Edits to a nanobody against a bacterial XRE family transcriptional regulator

Target, a bacterial XRE family transcriptional regulator: MTVMERFSIMLGMHSNREIIRTWGRQQLATDLGVPKERVRGWERWDSLPASYWRELLNKAPERNIDISGDLLIDIAARD

Starting nanobody, numbered sequentially along the chain: QVQLVESGGGLVQAGGSLRLSCAASGSIFSDSFMGWYRQAPGKQRELVAAILRDGLEFYADSVKGRFTISRDNAKNTVYLQMNSLKPGDTAVYYCNLNQMEGPRRIRYWGQGTQVTVSS

Here is the predicted structure of the unmutated complex.
């Protein structure tokens, strides 16, 4: 993945749904130890329970996904 | 339903300290998190700090090293210790509780408490 491609992906992550799509539903379900159907529900409702955020942030570097606590908080705070 | 009650605001000289408290009551779930936002006149509300129930803390860059968020889960209360206050910290500070209620993320806000830092 080029620097331009990573920059483009990072610019597109403005929602929980976009984070889930970038991670991939199957991979995220495996990484968090939850059924894929649960991740699909999170994507449908554009939500990601805060109880999973520590594990999400711990594993994001392993997937070369640039998310932060500030991003997760900002997304959750929007109407 | 959830109610939030802030306290601890006031007037303080630059370099001083204040401690804000926010007590939450009502139907509070295990995935909830709480935090503080602030809004100065003519500016948008901005995150100051947030804390998850497992103790994970988040801070805005502008307050890192000066402010500390903490919580008492037994009382459903969060605290914001604000040290080395600057005139730029002057704002109304709002407590926030955020949780999943079924499939929806629901946000609760306190009434706000004024913090004024004089030079």
């Amino acid at each position: 993945m080029t620097v331009m491609e990573r920059f483009s992906i990072m610019l597109g992550m403005h929602s929980n749904r976009e984070i889930i799509r970038t991670w991939g539903r199957q991979q995220l379900a495996t990484d968090l130890g939850v059924p894929k159907e649960r991740v699909r529900g999170w994507e449908r409702w554009d939500s990601l329970p805060a109880s999973y955020w520590r594990e999400l942030l711990n594993k994001a570097p392993e997937r070369n996904i640039d998310i932060s606590g500030d991003l997760l908080i900002d997304i959750a705070a929007r109407d | 339903q959830v109610q939030l009650v802030e306290s601890g605001g006031g007037l303080v000289q630059a370099g001083g300290s204040l401690r804000l408290s926010c007590a939450a009551s009502g139907s509070i779930f295990s995935d909830s998190f709480m935090g503080w936002y602030r809004q100065a006149p003519g500016k948008q509300r901005e995150l100051v700090a947030a804390i998850l129930r497992d103790g994970l803390e988040f801070y805005a860059d502008s307050v890192k090293g000066r402010f500390t968020i903490s919580r008492d889960n037994a009382k459903n209360t969060v605290y914001l210790q604000m040290n080395s206050l600057k005139p730029g910290d002057t704002a109304v500070y709002y407590c926030n509780l955020n949780q999943m209620e079924g499939p929806r993320r629901i946000r609760y806000w306190g009434q706000g408490t004024q913090v004024t830092v004089s030079s």

The structures and binding effects described here were computed, not measured, and may be mistaken.

The first candidate changed binder Leu52 to Met in CDR2 and ranked worse than the starting design. Both side chains lay against target Trp53, so the contacts did not explain the difference. Leu52 was retained.

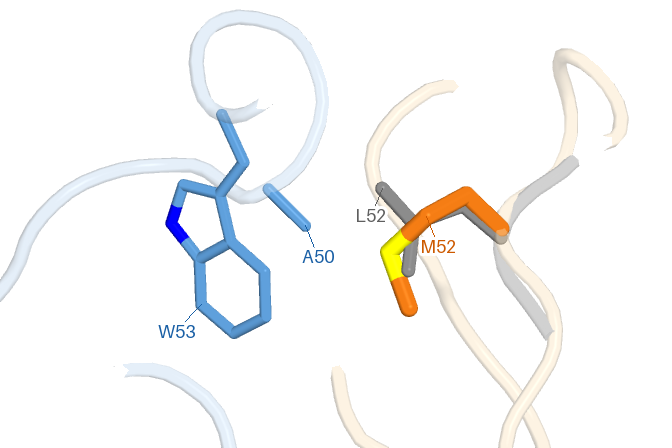
Leu52 to Met, with the old side chain in gray, the new one in orange and target Ala50 and Trp53 in blue. Throughout, dashed lines are the polar contacts of just the one model drawn; the discussion ignores those that don't recur across predictions.

Two CDR1 edits, Asp31 to Leu and Phe33 to Trp, together scored far below the starting design. Phe33 had rested against target Ala50, Trp53, Ile73 and Ala76, while Asp31 had only grazed target Pro49, Ala50 and Ser51. The edited binder could not be placed reliably on the target, and neither edit could be singled out as the cause.

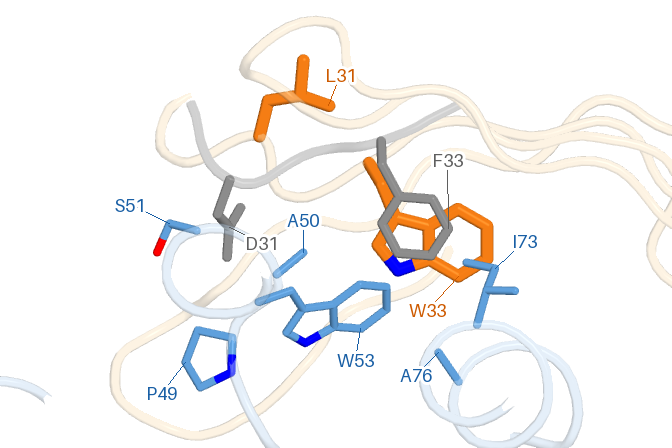
Asp31 to Leu and Phe33 to Trp, with target Pro49, Ala50, Ser51, Trp53, Ile73 and Ala76.

Changing Asp54 to Trp in CDR2 reduced predicted binding. The aspartate had formed a salt bridge with target Arg54. Tryptophan lay against target Trp53 and Arg54 and hydrogen-bonded to the backbone of target Ala50, but carried no charge to pair with the arginine. Its added contacts apparently did not make up for the salt bridge, although neighboring contacts also shifted.

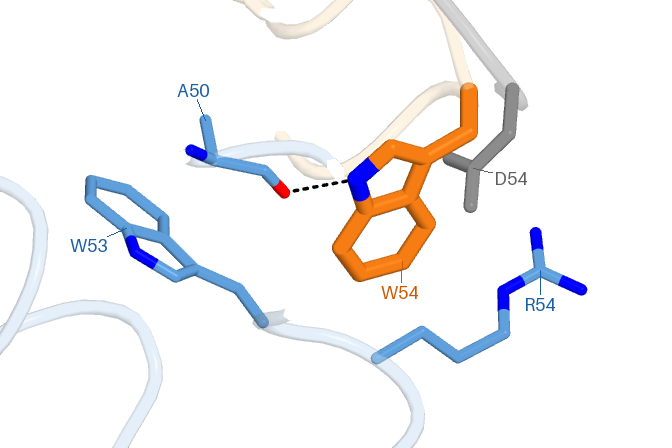
Asp54 to Trp, with target Ala50, Trp53 and Arg54.

Changing Met100 to Trp in CDR3 improved predicted binding, and this candidate became the best design so far. Methionine had touched only target Ser47. Tryptophan hydrogen-bonded to that serine and spread across target Leu48, Pro49, Ala50 and Trp53, suggesting that a broad ring with a hydrogen-bond donor suited this largely nonpolar patch. Elsewhere, binder Asp31 gained hydrogen bonds to target Ala50 and Ser51, while binder Asn98 lost its bond to the backbone of target Ala76.

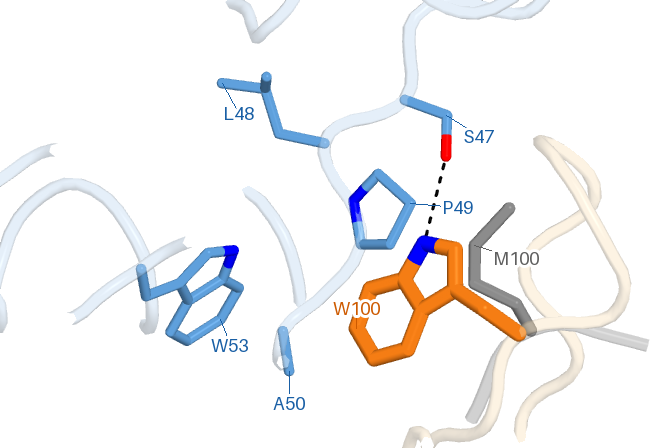
Met100 to Trp, with target Ser47, Leu48, Pro49, Ala50 and Trp53.

With Trp100 carried forward, Asp54 to Leu in CDR2 ranked far worse. The salt bridge with target Arg54 gave way to a hydrogen bond from the binder backbone, and binder Leu56 lost contact with the same arginine. Leucine resembles aspartate in shape but is nonpolar, which pointed to the missing carboxylate as the likely cause.

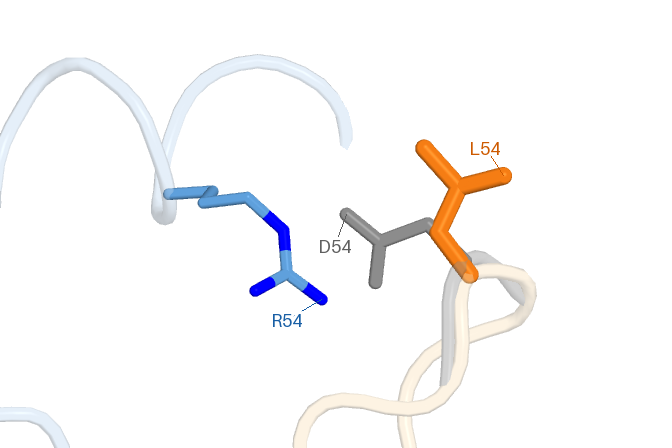
Asp54 to Leu, beside target Arg54.

Arg105 to Thr in CDR3 had a strongly negative predicted effect. Arginine had lain against target Ala76 and hydrogen-bonded to its backbone, whereas threonine bonded to target Ser47. Binder Trp100 also lost contact with target Ala50 and Trp53, and binder Pro103 with target Trp42. The penalty may therefore have come from a disturbance of the surrounding loop.

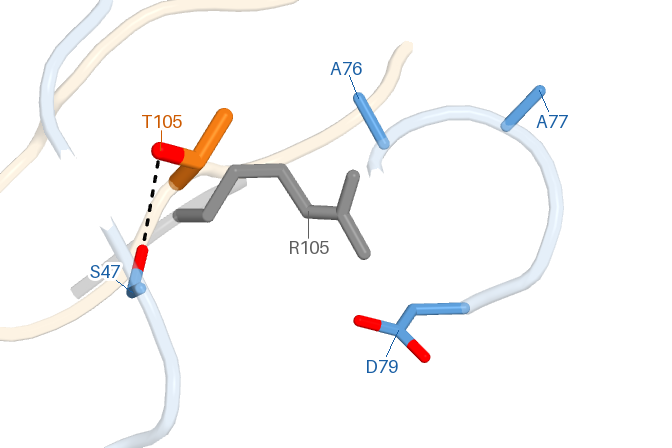
Arg105 to Thr, with target Ser47, Ala76, Ala77 and Asp79.

The candidate with Asp31 to Lys in CDR1 scored far below the best design so far. Aspartate had hydrogen-bonded to the backbone of target Ala50 and Ser51 and to the serine's side chain. Lysine still touched the serine but made none of these bonds. A short carboxylate can accept hydrogen bonds from backbone amides and a hydroxyl, and lysine's inability to do so probably accounted for the drop.

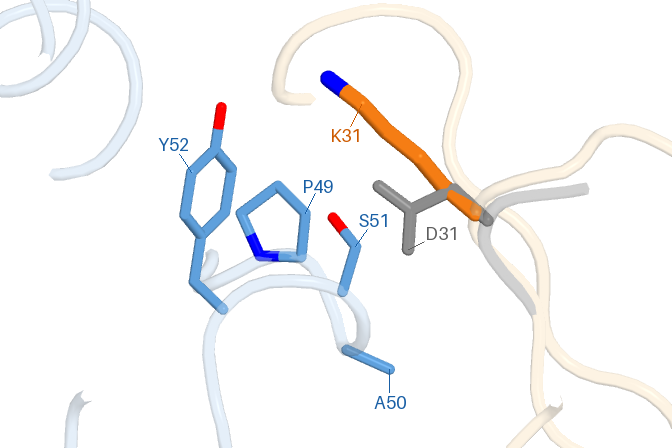
Asp31 to Lys, with target Pro49, Ala50, Ser51 and Tyr52.

Pro103 to Tyr in CDR3 left predicted binding essentially unchanged and was not adopted. Tyrosine kept proline's contacts with target Trp42 and Trp45 and its backbone hydrogen bond to target Ser47, and also reached target Gly41. Binder Arg107 gained a salt bridge with target Asp79, while binder Arg104 came away from target Trp45. These gains and losses may have offset each other.

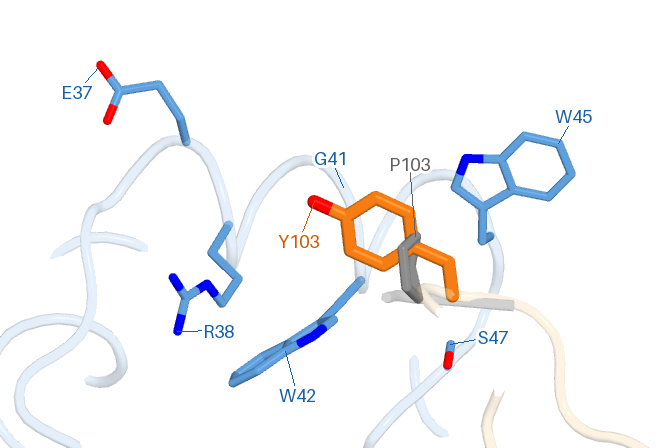
Pro103 to Tyr, with target Glu37, Arg38, Gly41, Trp42, Trp45 and Ser47.

A candidate combining Ser32 to Asn in CDR1 with Pro103 to Phe in CDR3 ranked better, and both edits were carried forward. Binder residue 32 made only marginal contact with target Ala50 before and after. Phenylalanine kept proline's contacts and added target Gly41, while binder Arg104 again left target Trp45. An aromatic ring plausibly suited the tryptophans and the flat surface over the glycine, but the gain could not be assigned to either edit alone.

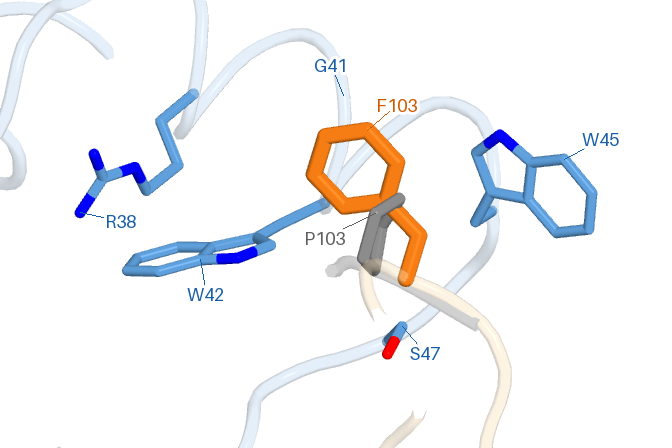
Pro103 to Phe, with target Arg38, Gly41, Trp42, Trp45 and Ser47.

Phe103 to Tyr then ranked about level with the best design so far, and Phe103 stayed. Both rings covered target Gly41, Trp42 and Trp45, with the same backbone hydrogen bond to target Ser47. The extra hydroxyl appeared to be tolerated without benefit, even though binder Arg105 gained a salt bridge with target Asp79.

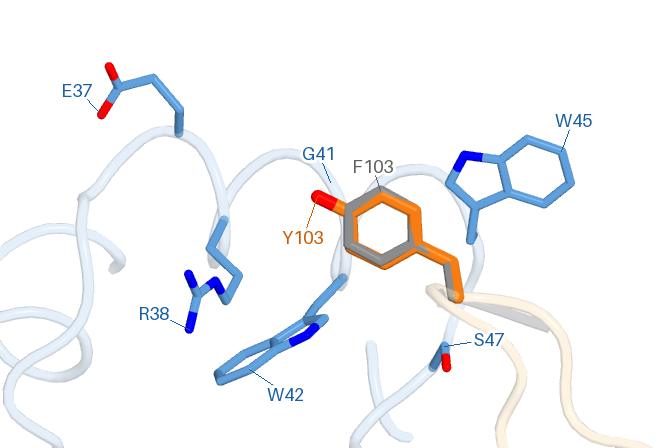
Phe103 to Tyr, with target Glu37, Arg38, Gly41, Trp42, Trp45 and Ser47.

Predicted binding was reduced by Asn98 to Lys in CDR3. Asparagine had only brushed target Ala76, whereas lysine lay against it and hydrogen-bonded to its backbone. Binder Arg105 lost its own bond to that backbone and turned to target Asp46, and binder Phe58 shifted from target Leu57 to target Trp53. The lysine may have displaced an existing interaction instead of adding to it.

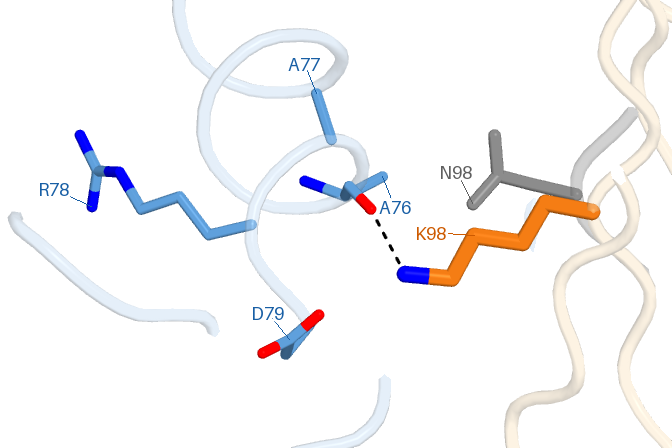
Asn98 to Lys, with target Ala76, Ala77, Arg78 and Asp79.

Phe58 to Arg in CDR2, paired with Arg105 to Ile in CDR3, had a roughly neutral predicted effect, and neither edit was kept. Phe58 had contacted target Leu57, Gly69 and Ile73. Arg58 retained the isoleucine contact, reached target Asp70 and formed a salt bridge with target Asp74. At binder position 105, hydrogen bonds to the backbone of target Ala76 and Arg78 gave way to nonpolar contact with that alanine. Both edits may have been harmless, or one may have masked the other.

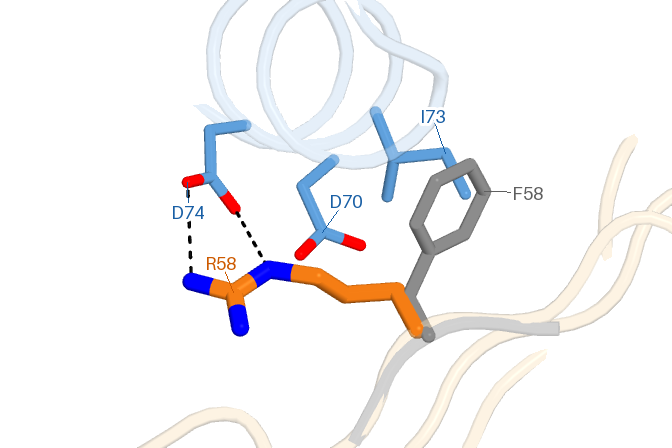
Phe58 to Arg, with the earlier binder superimposed on the new pose beside target Asp70, Ile73 and Asp74.

The CDR2 edit Asp54 to Thr greatly reduced predicted binding. Threonine scarcely reached target Arg54, and the salt bridge was gone. A small polar residue had thus fared poorly here, as had an aliphatic and an aromatic one, which supported the inference that the position needed a negative charge.

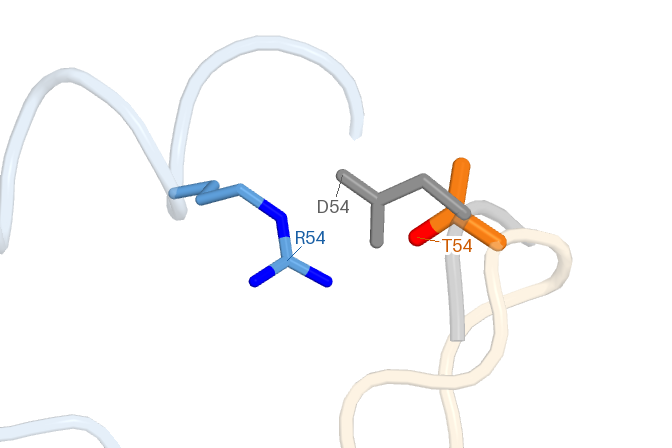
Asp54 to Thr, beside target Arg54.

Together, Leu52 to Met and Leu56 to Asp in CDR2 ranked far worse. Met52 kept the contact with target Trp53 and added target Ile73, while Asp56 replaced leucine's nonpolar contact with target Arg54 by a salt bridge. Another acid near binder Asp54 may have cost more in repulsion and lost hydration than it returned. However, Met52 alone had already ranked worse in the starting design, so the share due to Asp56 was uncertain.

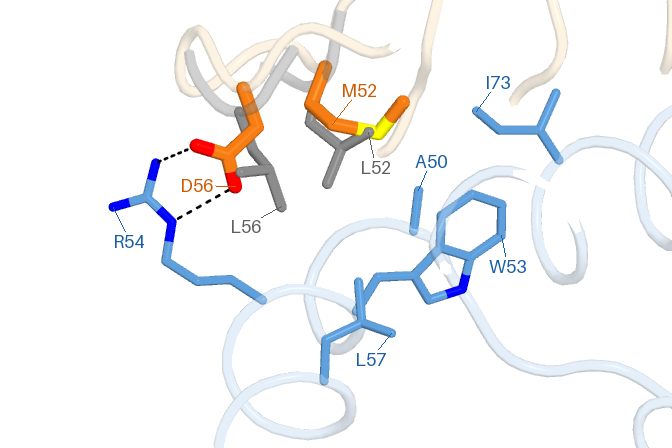
Leu52 to Met and Leu56 to Asp, with target Ala50, Trp53, Arg54, Leu57 and Ile73.

The CDR3 pair Trp100 to Gln and Phe103 to Pro scored far below the best design so far. Of tryptophan's contacts, glutamine kept only target Pro49. Proline touched target Trp45 but lacked the contacts with target Gly41 and Trp42, and neither new residue hydrogen-bonded to target Ser47. Removing both rings probably left too much nonpolar target surface uncovered, although their separate costs were not resolved.

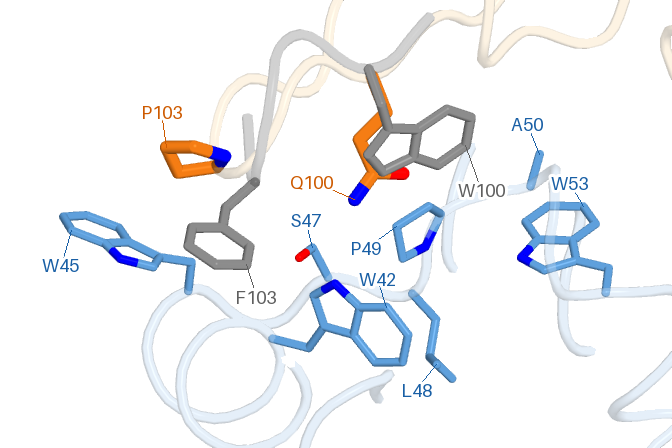
Trp100 to Gln and Phe103 to Pro, with target Trp42, Trp45, Ser47 through Ala50, and Trp53.

Arg105 to Thr, now made in a binder carrying Asn32 and Phe103, scored above the best design so far and was adopted. Threonine gave up arginine's hydrogen bonds to the backbone of target Ala76 and Arg78 and only skimmed target Ser47 and Ala76. This time binder Trp100 kept its contacts and added target Ala76, while binder Phe103 reached target Arg38. The same edit had ranked far worse alongside Ser32 and Pro103. A smaller side chain may have let the rings settle more closely, but only in the altered setting.

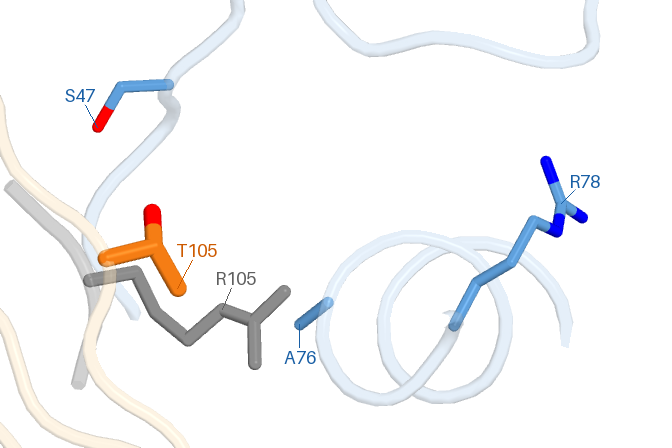
Arg105 to Thr, with target Ser47, Ala76 and Arg78.

For Trp100 to Val combined with Arg104 to Met, both in CDR3, the predicted effect was strongly negative. Valine touched only target Pro49, losing target Leu48, Ala50, Trp53 and Ala76 and the hydrogen bond to target Ser47. Met104 lay against target Trp45, whereas the arginine had made no consistent contact. Loss of the large ring was the likelier cause, though the edits were not tested separately.

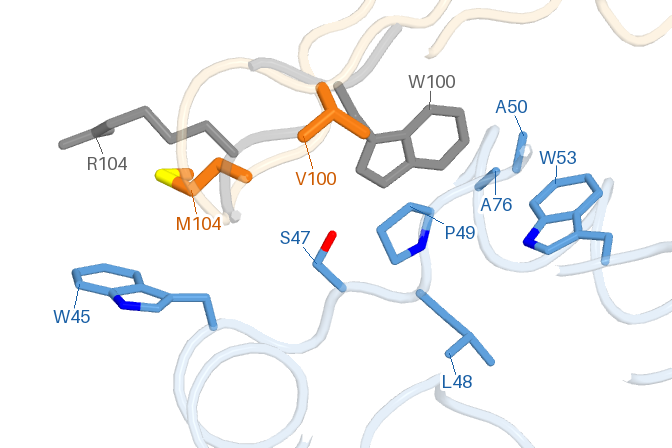
Trp100 to Val and Arg104 to Met, with target Trp45, Ser47 through Ala50, Trp53 and Ala76.

Phe103 to Gly in CDR3 ranked far worse. The backbone hydrogen bond to target Ser47 survived, but the contacts with target Arg38, Gly41, Trp42 and Trp45 disappeared. This suggested that the side chain mattered in its own right, although glycine may also have made the loop more flexible.

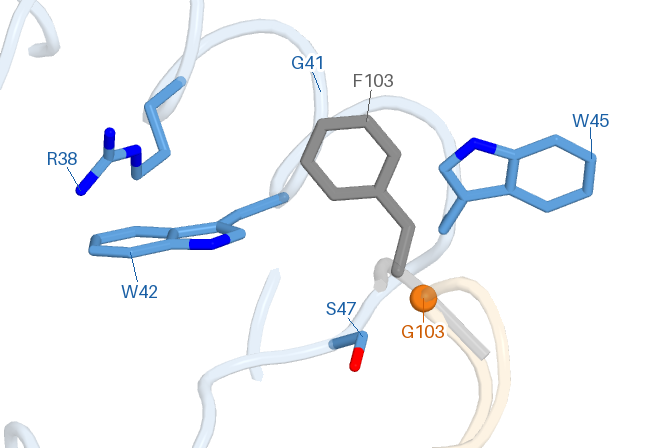
Phe103 to Gly, with target Arg38, Gly41, Trp42, Trp45 and Ser47.

The best design overall carried Ser32 to Asn, Met100 to Trp, Pro103 to Phe and Arg105 to Thr. It ranked far better than the starting design, and its interface was predicted with confidence.

Final nanobody: QVQLVESGGGLVQAGGSLRLSCAASGSIFSDNFMGWYRQAPGKQRELVAAILRDGLEFYADSVKGRFTISRDNAKNTVYLQMNSLKPGDTAVYYCNLNQWEGFRTIRYWGQGTQVTVSS

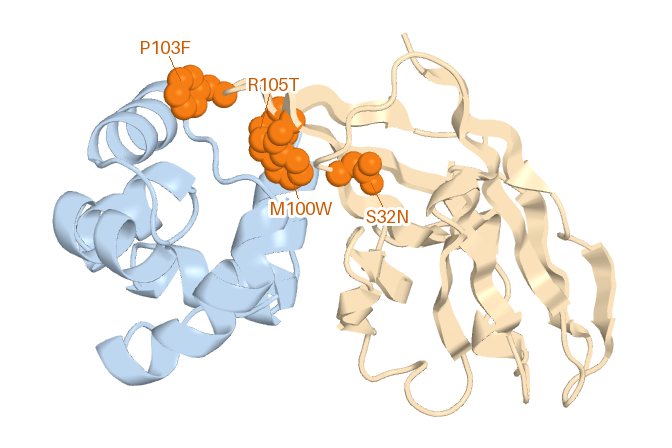
The whole final complex, with the target in pale blue, the binder in pale orange and the side chains that differ from the start as orange spheres.

Taken together, the predictions favored large aromatic side chains in CDR3. Binder position 100 was best served by tryptophan, which covered target Leu48 through Ala50, Trp53 and Ala76 while hydrogen-bonding to target Ser47. Position 103 suited phenylalanine, or about equally tyrosine, against target Gly41, Trp42 and Trp45. Aspartate was favored at binder position 54, to pair with target Arg54, and at position 31, to hydrogen-bond with target Ala50 and Ser51. Around these, binder Phe33, Leu47, Ala50, Leu52 and Phe58 formed a nonpolar face over target Trp53, Leu57, Ile73 and Ala76, and binder Arg107 bonded to the backbone of target Ala76 and Arg78, though most of these were never edited alone.

The predictions argued against uncharged residues at binder position 54, lysine at 31 or 98, methionine at 52 and glycine at 103, and, from paired edits only, against smaller side chains at 100. A new salt bridge was not enough by itself to improve predicted binding. Threonine at 105 was favored only once Asn32 and Phe103 were present, so the preference at that position depended on the rest of the binder.